# Review of a nanobody against a Hymenobacter helix-turn-helix regulator

The target was a helix-turn-helix transcriptional regulator from Hymenobacter, or possibly one domain of it. The site was a largely nonpolar surface of helices and adjoining loops, with a few charged side chains.

Target sequence: MSEPTPPTLAAQFAQRLLERDAPPPPPSQELEAVLDRIQAWLLPPGGTRDTRTHRRQARMLVALMQHPERSTEQLTAASGLEWRAGSRMSLVLFERGLTHRERRGRYFYHRLTRAAEDALLLVVAG

Starting nanobody (VHH), 121 residues: EVQLVESGGGVVQPGGSLRLSCAASGFTLSDYHMYWYRQAAGIERELIARISKDGYPVYVDSVKGRFTISRDNSENTMYLQMNSLRAEDTGLYYCAKFDFGGFGEKLEEIWGQGTLVTVSS

A model of the two together, with the target as the first chain:
């Protein structure tokens, strides 16, 4: 008896959007392949690659596809960075127009921008 | 210089059809995921369709089955074929892409000027 396959990032993201407004998600895809596509998307065609920094940004974006809101600590954990570097990277996502951030007490919470949600759906699916 | 120019809007009766064009210049359209949005008066722009750089289309429910997005890479042009038009399809139709200028650069939204579609009896 095979173990149930956990949902892919594409399936998880699409399912969250389904609960909002949309039809069934695209087929399952391996996480590392999805990260490759997001990392490449974060640079324009012909751009110079900075594979490590963009991979960490991609991991934070994946965490926001898996749940519509994440604390800075959750994004830090997803990226594999230590707390100070993760906090700076989460601010980079905001400065790149990929996230909104909101302070609640002494913590920041992050969400994808509408533009990032729309763009990432196709990047993840293709 | 990067530009998107929409055309093909007009006045049409309910049930009618229109074909919109989005001509791209300054970049190769097939290098990017491309989007169609629309904006009715007093409402924020809403995504209605997109086509991946590999040519795979996705539609929102309200237009699925009625609208078809496509592109012609030799003409560097994306199209939106709109059939079975309804009054609620009235609005300004935009094509768009999202672009990053380099490492750490802000996501730049590139929009056309829009083309007006009016569906009236």
């Amino acid at each position: 008896m095979s173990e149930p396959t956990p949902p892919t990032l594409a399936a998880q993201f699409a399912q969250r959007l389904l609960e909002r407004d949309a039809p069934p998600p695209p087929p399952s895809q391996e996480l590392e392949a999805v990260l490759d596509r997001i990392q490449a998307w974060l640079l324009p065609p012909g751009g110079t690659r900075d594979t490590r920094t963009h991979r960490r940004q991609a991991r934070m974006l994946v965490a926001l596809m898996q749940h519509p809101e994440r604390s800075t600590e959750q994004l830090t954990a997803a990226s594999g960075l230590e707390w100070r570097a993760g906090s700076r990277m989460s601010l980079v996502l905001f400065e790149r127009g990929l996230t909104h951030r909101e302070r609640r007490g002494r913590y920041f919470y992050h969400r994808l921008t509408r533009a990032a949600e729309d763009a990432l759906l196709l990047v993840v699916a293709g | 210089e990067v530009q998107l120019v929409e055309s093909g809007g007009g006045v049409v009766q309910p049930g009618g059809s229109l074909r919109l064009s989005c001509a791209a210049s300054g970049f190769t359209l097939s290098d990017y995921h491309m989007y169609w949005y629309r904006q009715a008066a007093g409402i924020e722009r809403e995504l209605i369709a997109r086509i991946s750089k590999d040519g795979y289309p996705v539609y929102v429910d309200s237009v699925k089955g009625r609208f078809t997005i496509s592109r012609d890479n030799s003409e560097n042009t994306m199209y939106l074929q709109m059939n079975s038009l309804r009054a609620e399809d009235t609005g300004l139709y935009y094509c768009a892409k999202f672009d990053f200028g380099g490492f750490g650069e802000k996501l730049e939204e590139i929009w056309g000027q829009g083309t007006l579609v009016t569906v009236s009896s």

None of these binders was made or tested, and all structures and binding effects are predictions. Numbering runs sequentially along each chain rather than following an antibody scheme.

In the starting model, the binder's CDR3 lay against target W41, L42, R96, L98, A115 and A119. CDR1 reached target P45, A119 and L122, CDR2 also met L122, and the framework engaged D118. Each mutant was built on and compared with the template, the best design up to that point.

1. F100H changed a CDR3 phenylalanine that rested against target W41, L42, R96 and L98. Binding dropped sharply, per the model, and the starting design remained the template. The mutant could not be placed reliably on the target. Histidine is smaller and more polar than phenylalanine, and probably suited this mostly hydrophobic patch poorly.

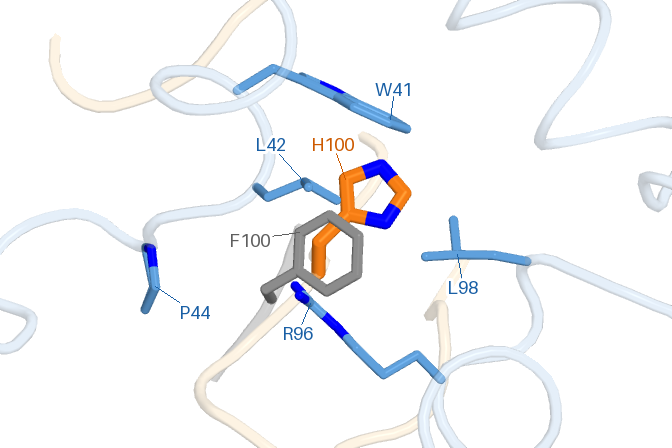
F100H is shown with target W41, L42, P44, R96 and L98, with the old side chain in gray, the new one in orange and target residues in blue. These views use one predicted model apiece and draw its polar contacts as dashes; the description keeps to bonds found in a majority of the models.

2. F98L replaced a CDR3 ring that contacted target A115 and A119. Once it was introduced, the predicted interaction strengthened, and this mutant became the template. The leucine only grazed target W41, A115 and D118, while binder L107 gained a contact with target A116. Removing bulk may have let the neighboring part of CDR3 settle closer to the helix.

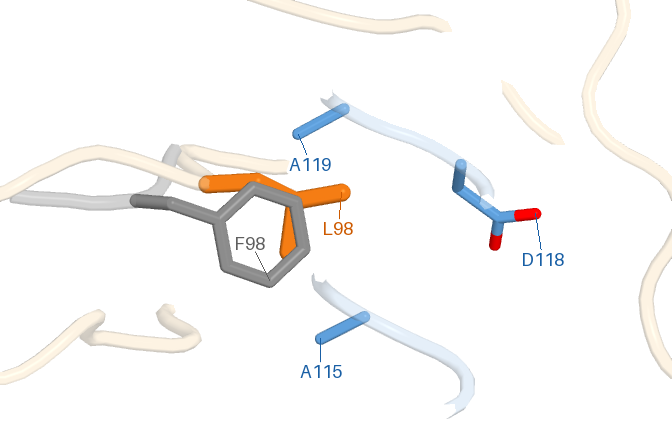
F98L is shown with target A115, D118 and A119.

3. K106M altered a CDR3 lysine that lay along target R96 and G97. Introducing it greatly decreased the predicted affinity, and it was not kept. No dependable bound arrangement emerged, so contacts could not explain the loss. Methionine has a similar reach but no charge, which suggests that the charged tip mattered, perhaps to the loop's shape or solvation.

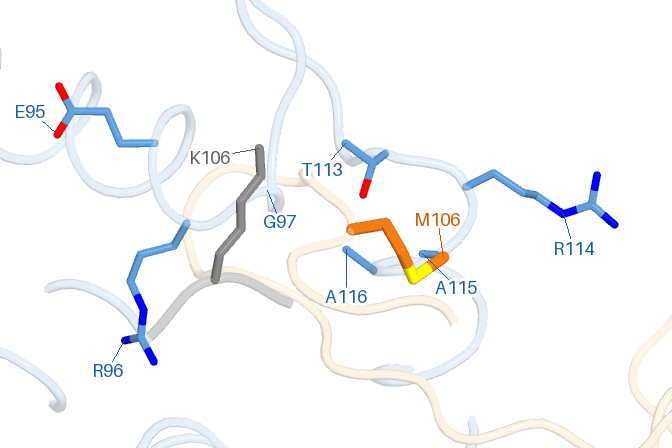
K106M is overlaid on the template's pose, near target E95, R96, G97 and T113 to A116.

4. Y56S removed a CDR2 ring that touched target G126. Modelled binding held about steady, and the template stayed as it was. The serine made no lasting contact with the target, so the tyrosine's contact with the end of the chain probably contributed little.

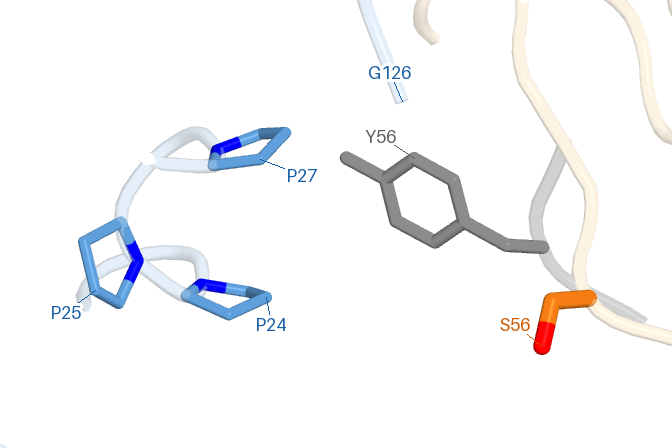
Y56S is shown with target P24, P25, P27 and G126.

5. F100W enlarged the CDR3 ring that sat among target W41, L42, R96 and L98. With it in place, the computed interaction weakened greatly, and phenylalanine was retained. The model found no convincing placement for the mutant. Together with F100H, this suggested that aromatic character alone was insufficient and that the patch was selective for size and shape.

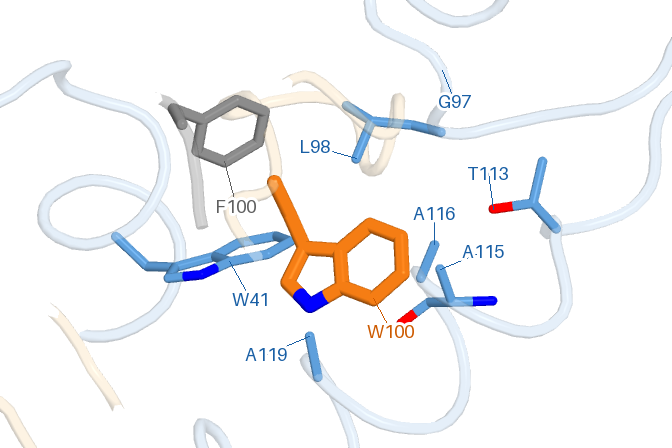
F100W is overlaid on the template's pose, with target residues including W41, G97, L98 and A115.

6. K53R changed a CDR2 lysine that had no stable contact with the target. Introducing it increased the predicted affinity, and the template became F98L/K53R. The arginine formed a hydrogen bond to the backbone of target L43 and lay against P45. Because the charge was conserved, the gain likely came from the reach, flat shape and hydrogen-bond donors of the guanidinium group.

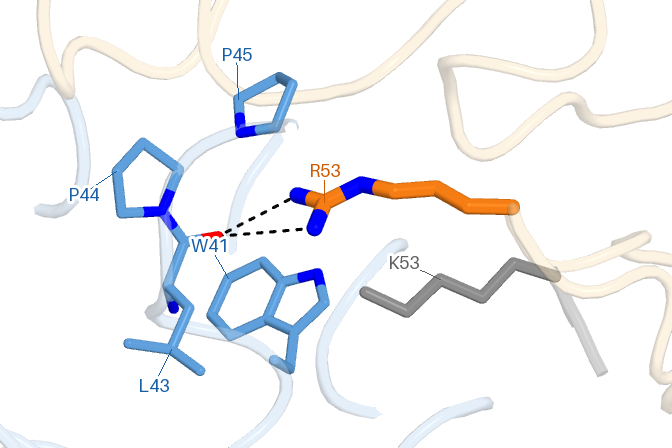
K53R is shown with target W41, L43, P44 and P45.

7. F100E put an acid in place of the CDR3 phenylalanine, which by then touched target P44 as well as W41, L42, R96 and L98. Binding fell steeply in the model, and the mutant was discarded. Its position on the target was uncertain. Any attraction to target R96 probably could not repay the cost of losing the ring and bringing a carboxylate among nonpolar residues.

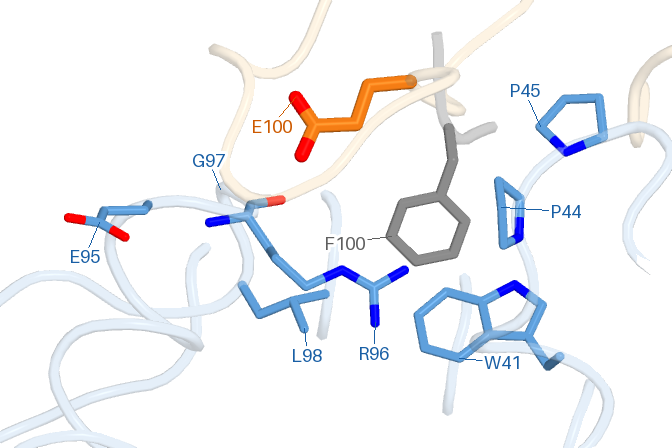
F100E is overlaid on the template's pose, with target residues including W41, P44, R96 and L98.

8. V58M lengthened a CDR2 side chain that met target L122, A125 and G126. Once it was made, the predicted interaction weakened, and the template kept its valine. Methionine still reached target A125 and G126 but lost L122. Binder R53 and D99 gained hydrogen bonds to target W41, apparently without compensating. The longer side chain may have fitted poorly against the end of the target helix.

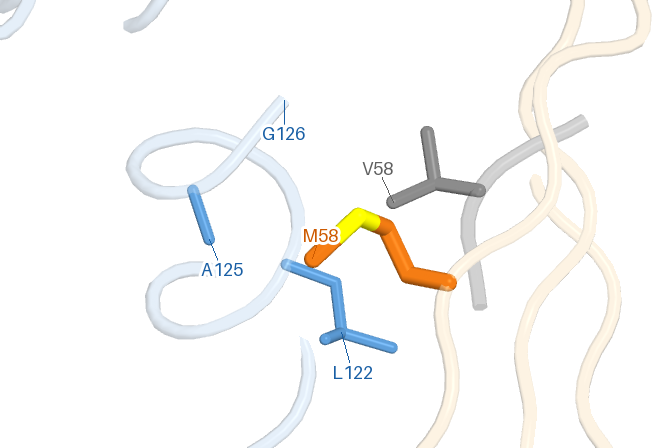
V58M is shown with target L122, A125 and G126.

9. H33F exchanged a CDR1 histidine that leaned on target W41. Introducing it lowered the expected affinity, so it was not carried forward. Phenylalanine touched the same tryptophan, and binder R53 gained a hydrogen bond to that residue's backbone. These contacts did not account for the decline.

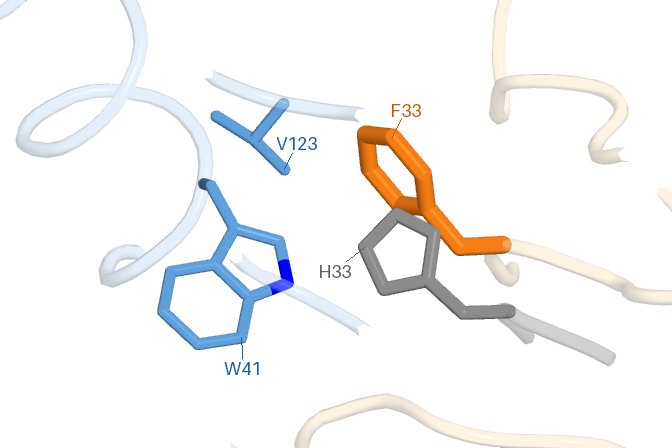
H33F is shown with target W41 and V123.

10. Y35I replaced a CDR1 tyrosine that spanned target A119 and L122. Binding dropped substantially, according to the model, and the tyrosine stayed. Isoleucine reached only L122. Binder Y37, L47 and L107 lost their packing against target D118, L122 and L98, respectively, and binder E109 came close to the like-charged D118. Although binder L98 and L107 picked up other contacts, the shorter, branched side chain seemed to unsettle the surrounding interface.

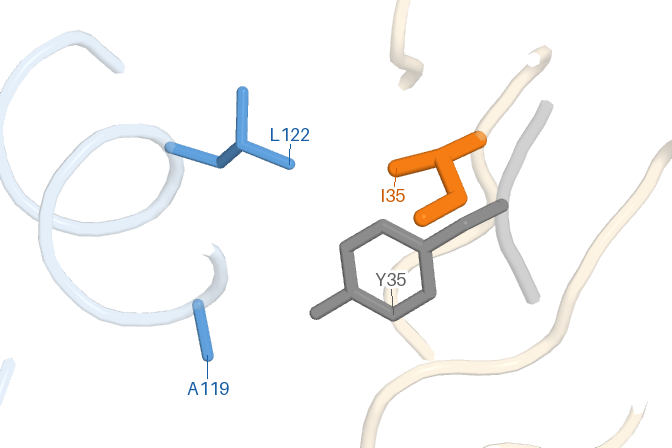
Y35I is shown with target A119 and L122.

11. K106Y placed an aromatic ring where the CDR3 lysine ran beside target R96 and G97. After this change, the modelled interaction became far weaker, and the template was unchanged. No trustworthy complex was obtained. As with methionine, an uncharged replacement fared badly, consistent with a role for lysine's charge, though the ring's bulk could also have interfered.

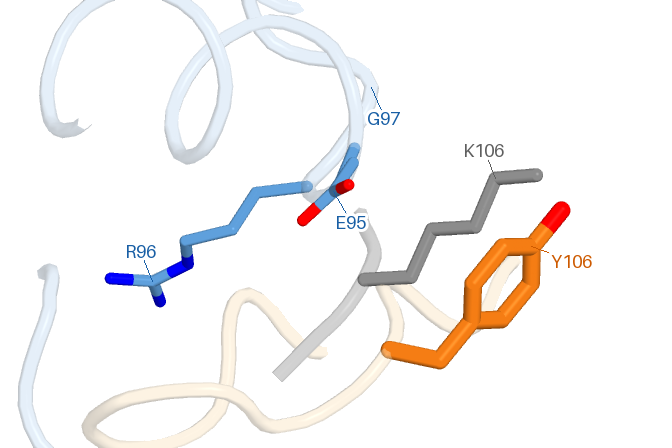
K106Y is shown with target E95, R96 and G97.

12. L98H changed the binder's CDR3 leucine, which in this template contacted target A115 and A119. Introducing it greatly reduced the computed affinity, and leucine was kept. Histidine only brushed target A115 and D118, and binder L107 lost its contact with target L98. A polar ring was probably a poor partner for the alanine methyl groups on this helix face.

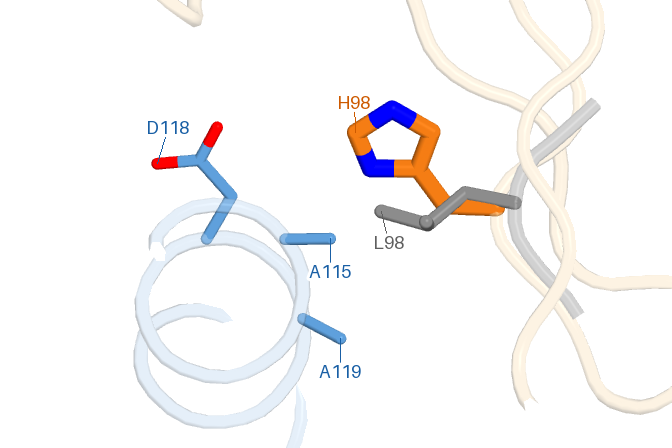
L98H is shown with target A115, D118 and A119.

13. V58A shortened the CDR2 valine that touched target L122, A125 and G126. Binding rose, per the model, and the template became F98L/K53R/V58A. Alanine gave up target A125 but retained L122 and G126. With methionine worse than valine and alanine better, the likely explanation was tight space, in which a small side chain let CDR2 sit comfortably against the helix.

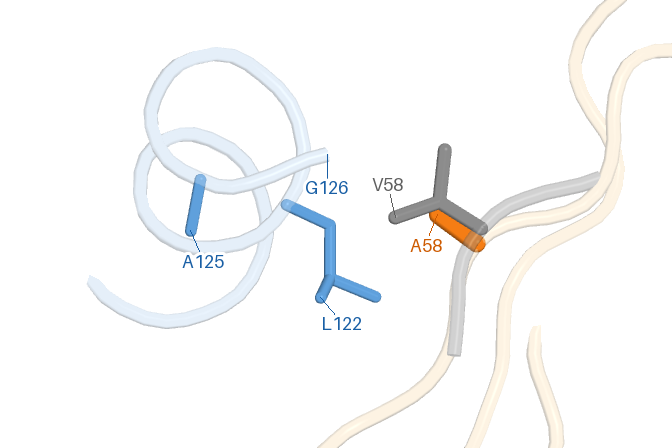
V58A is shown with target L122, A125 and G126.

14. D99K reversed the charge of a CDR3 residue that made only glancing contact with target P45. Once it was introduced, the predicted interaction weakened severely, and the mutant was set aside. The binder shifted on the target, leaving the lysine just within reach of target R96 and G97. Binder Y37, R53 and A58 lost their packing against target D118, P45 and G126, respectively. The aspartate may have supported the loop's conformation, or the lysine may have been repelled by R96.

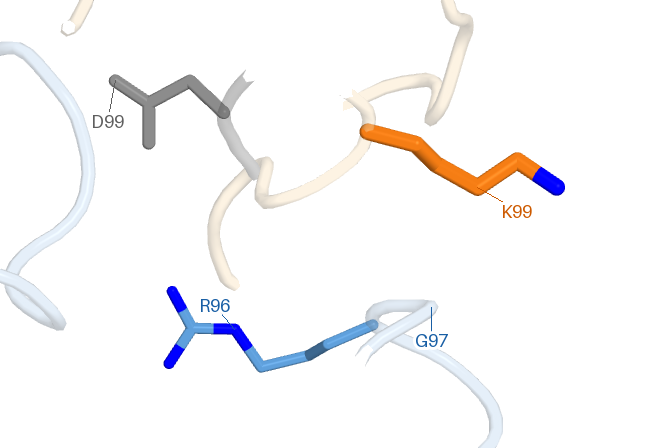
D99K is shown with target R96 and G97, with the template overlaid on the mutant's pose.

15. L107V trimmed a CDR3 leucine that nestled among target W41, L98, A115 and A116 and shared a backbone-to-backbone hydrogen bond with R96. Introducing it sharply decreased the predicted affinity, and it was not adopted. Valine lost those interactions and instead lay against target R96 and G97. Binder F100 traded target L42 for G97 and a backbone hydrogen bond to R96, while binder A58 and L98 also lost contacts. Valine, which branches close to the backbone, was probably too short to fill the hydrophobic space.

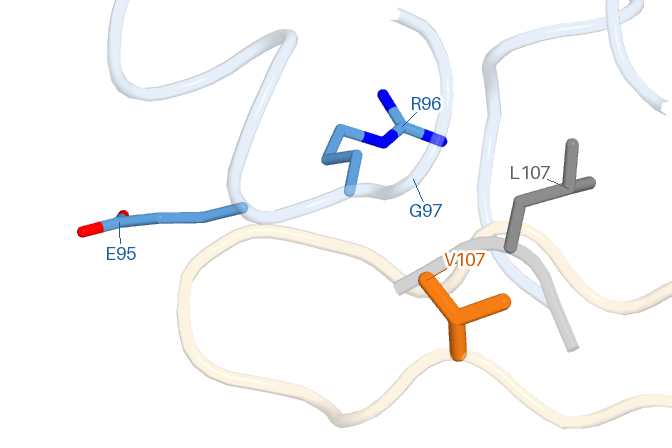
L107V is shown with target E95, R96 and G97, with the template overlaid on the mutant's pose.

16. R50W replaced a CDR2 arginine that lightly touched target L122 and V123. Modelled binding fell by a wide margin, and the arginine was retained. Tryptophan made fuller contact with both residues, but binder L107 lost its contact with target L98. The rigid ring may have improved local packing at the expense of how CDR3 was seated.

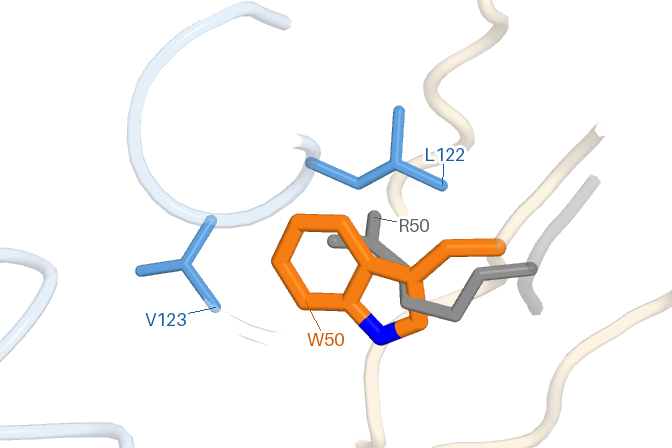
R50W is shown with target L122 and V123.

The best design overall was K53R/V58A/F98L. It was predicted to bind far better than the starting nanobody, and its interface was modelled with confidence.

Final sequence: EVQLVESGGGVVQPGGSLRLSCAASGFTLSDYHMYWYRQAAGIERELIARISRDGYPAYVDSVKGRFTISRDNSENTMYLQMNSLRAEDTGLYYCAKLDFGGFGEKLEEIWGQGTLVTVSS

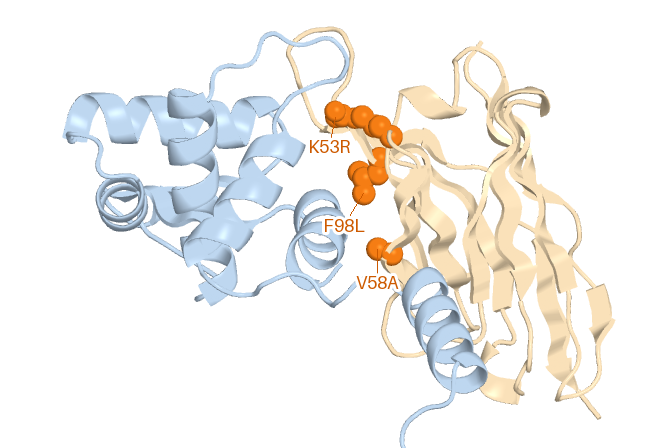
The final complex is shown with the target in pale blue, the binder in pale orange and the K53R/V58A/F98L side chains as orange spheres.

For this target, the predictions favored a CDR3 anchored by binder F100 and L107 on the hydrophobic surface around target W41 and L98, with backbone hydrogen bonds from binder E105 and L107 to target R96. They preferred leucine at binder position 98, facing target A115, arginine at 53 to reach the target's L43 to P45 loop, and a small residue at 58 beside target L122. Binder Y35 was worth keeping over target A119, as were H33, R50, D99 and K106, despite their modest contacts. The framework also took part, with Y37 and L47 at target D118 and E44 and R45 at target R114, although no mutation probed those positions.

The predictions disfavored polar or larger replacements at binder position 100, histidine at 98, shorter branched residues at 35 and 107, and added hydrophobic bulk at 33, 50 and 58. They also argued against reversing the charge at 99 or removing it at 106. New contacts did not improve predicted binding when the same mutation disturbed the packing of binder L107.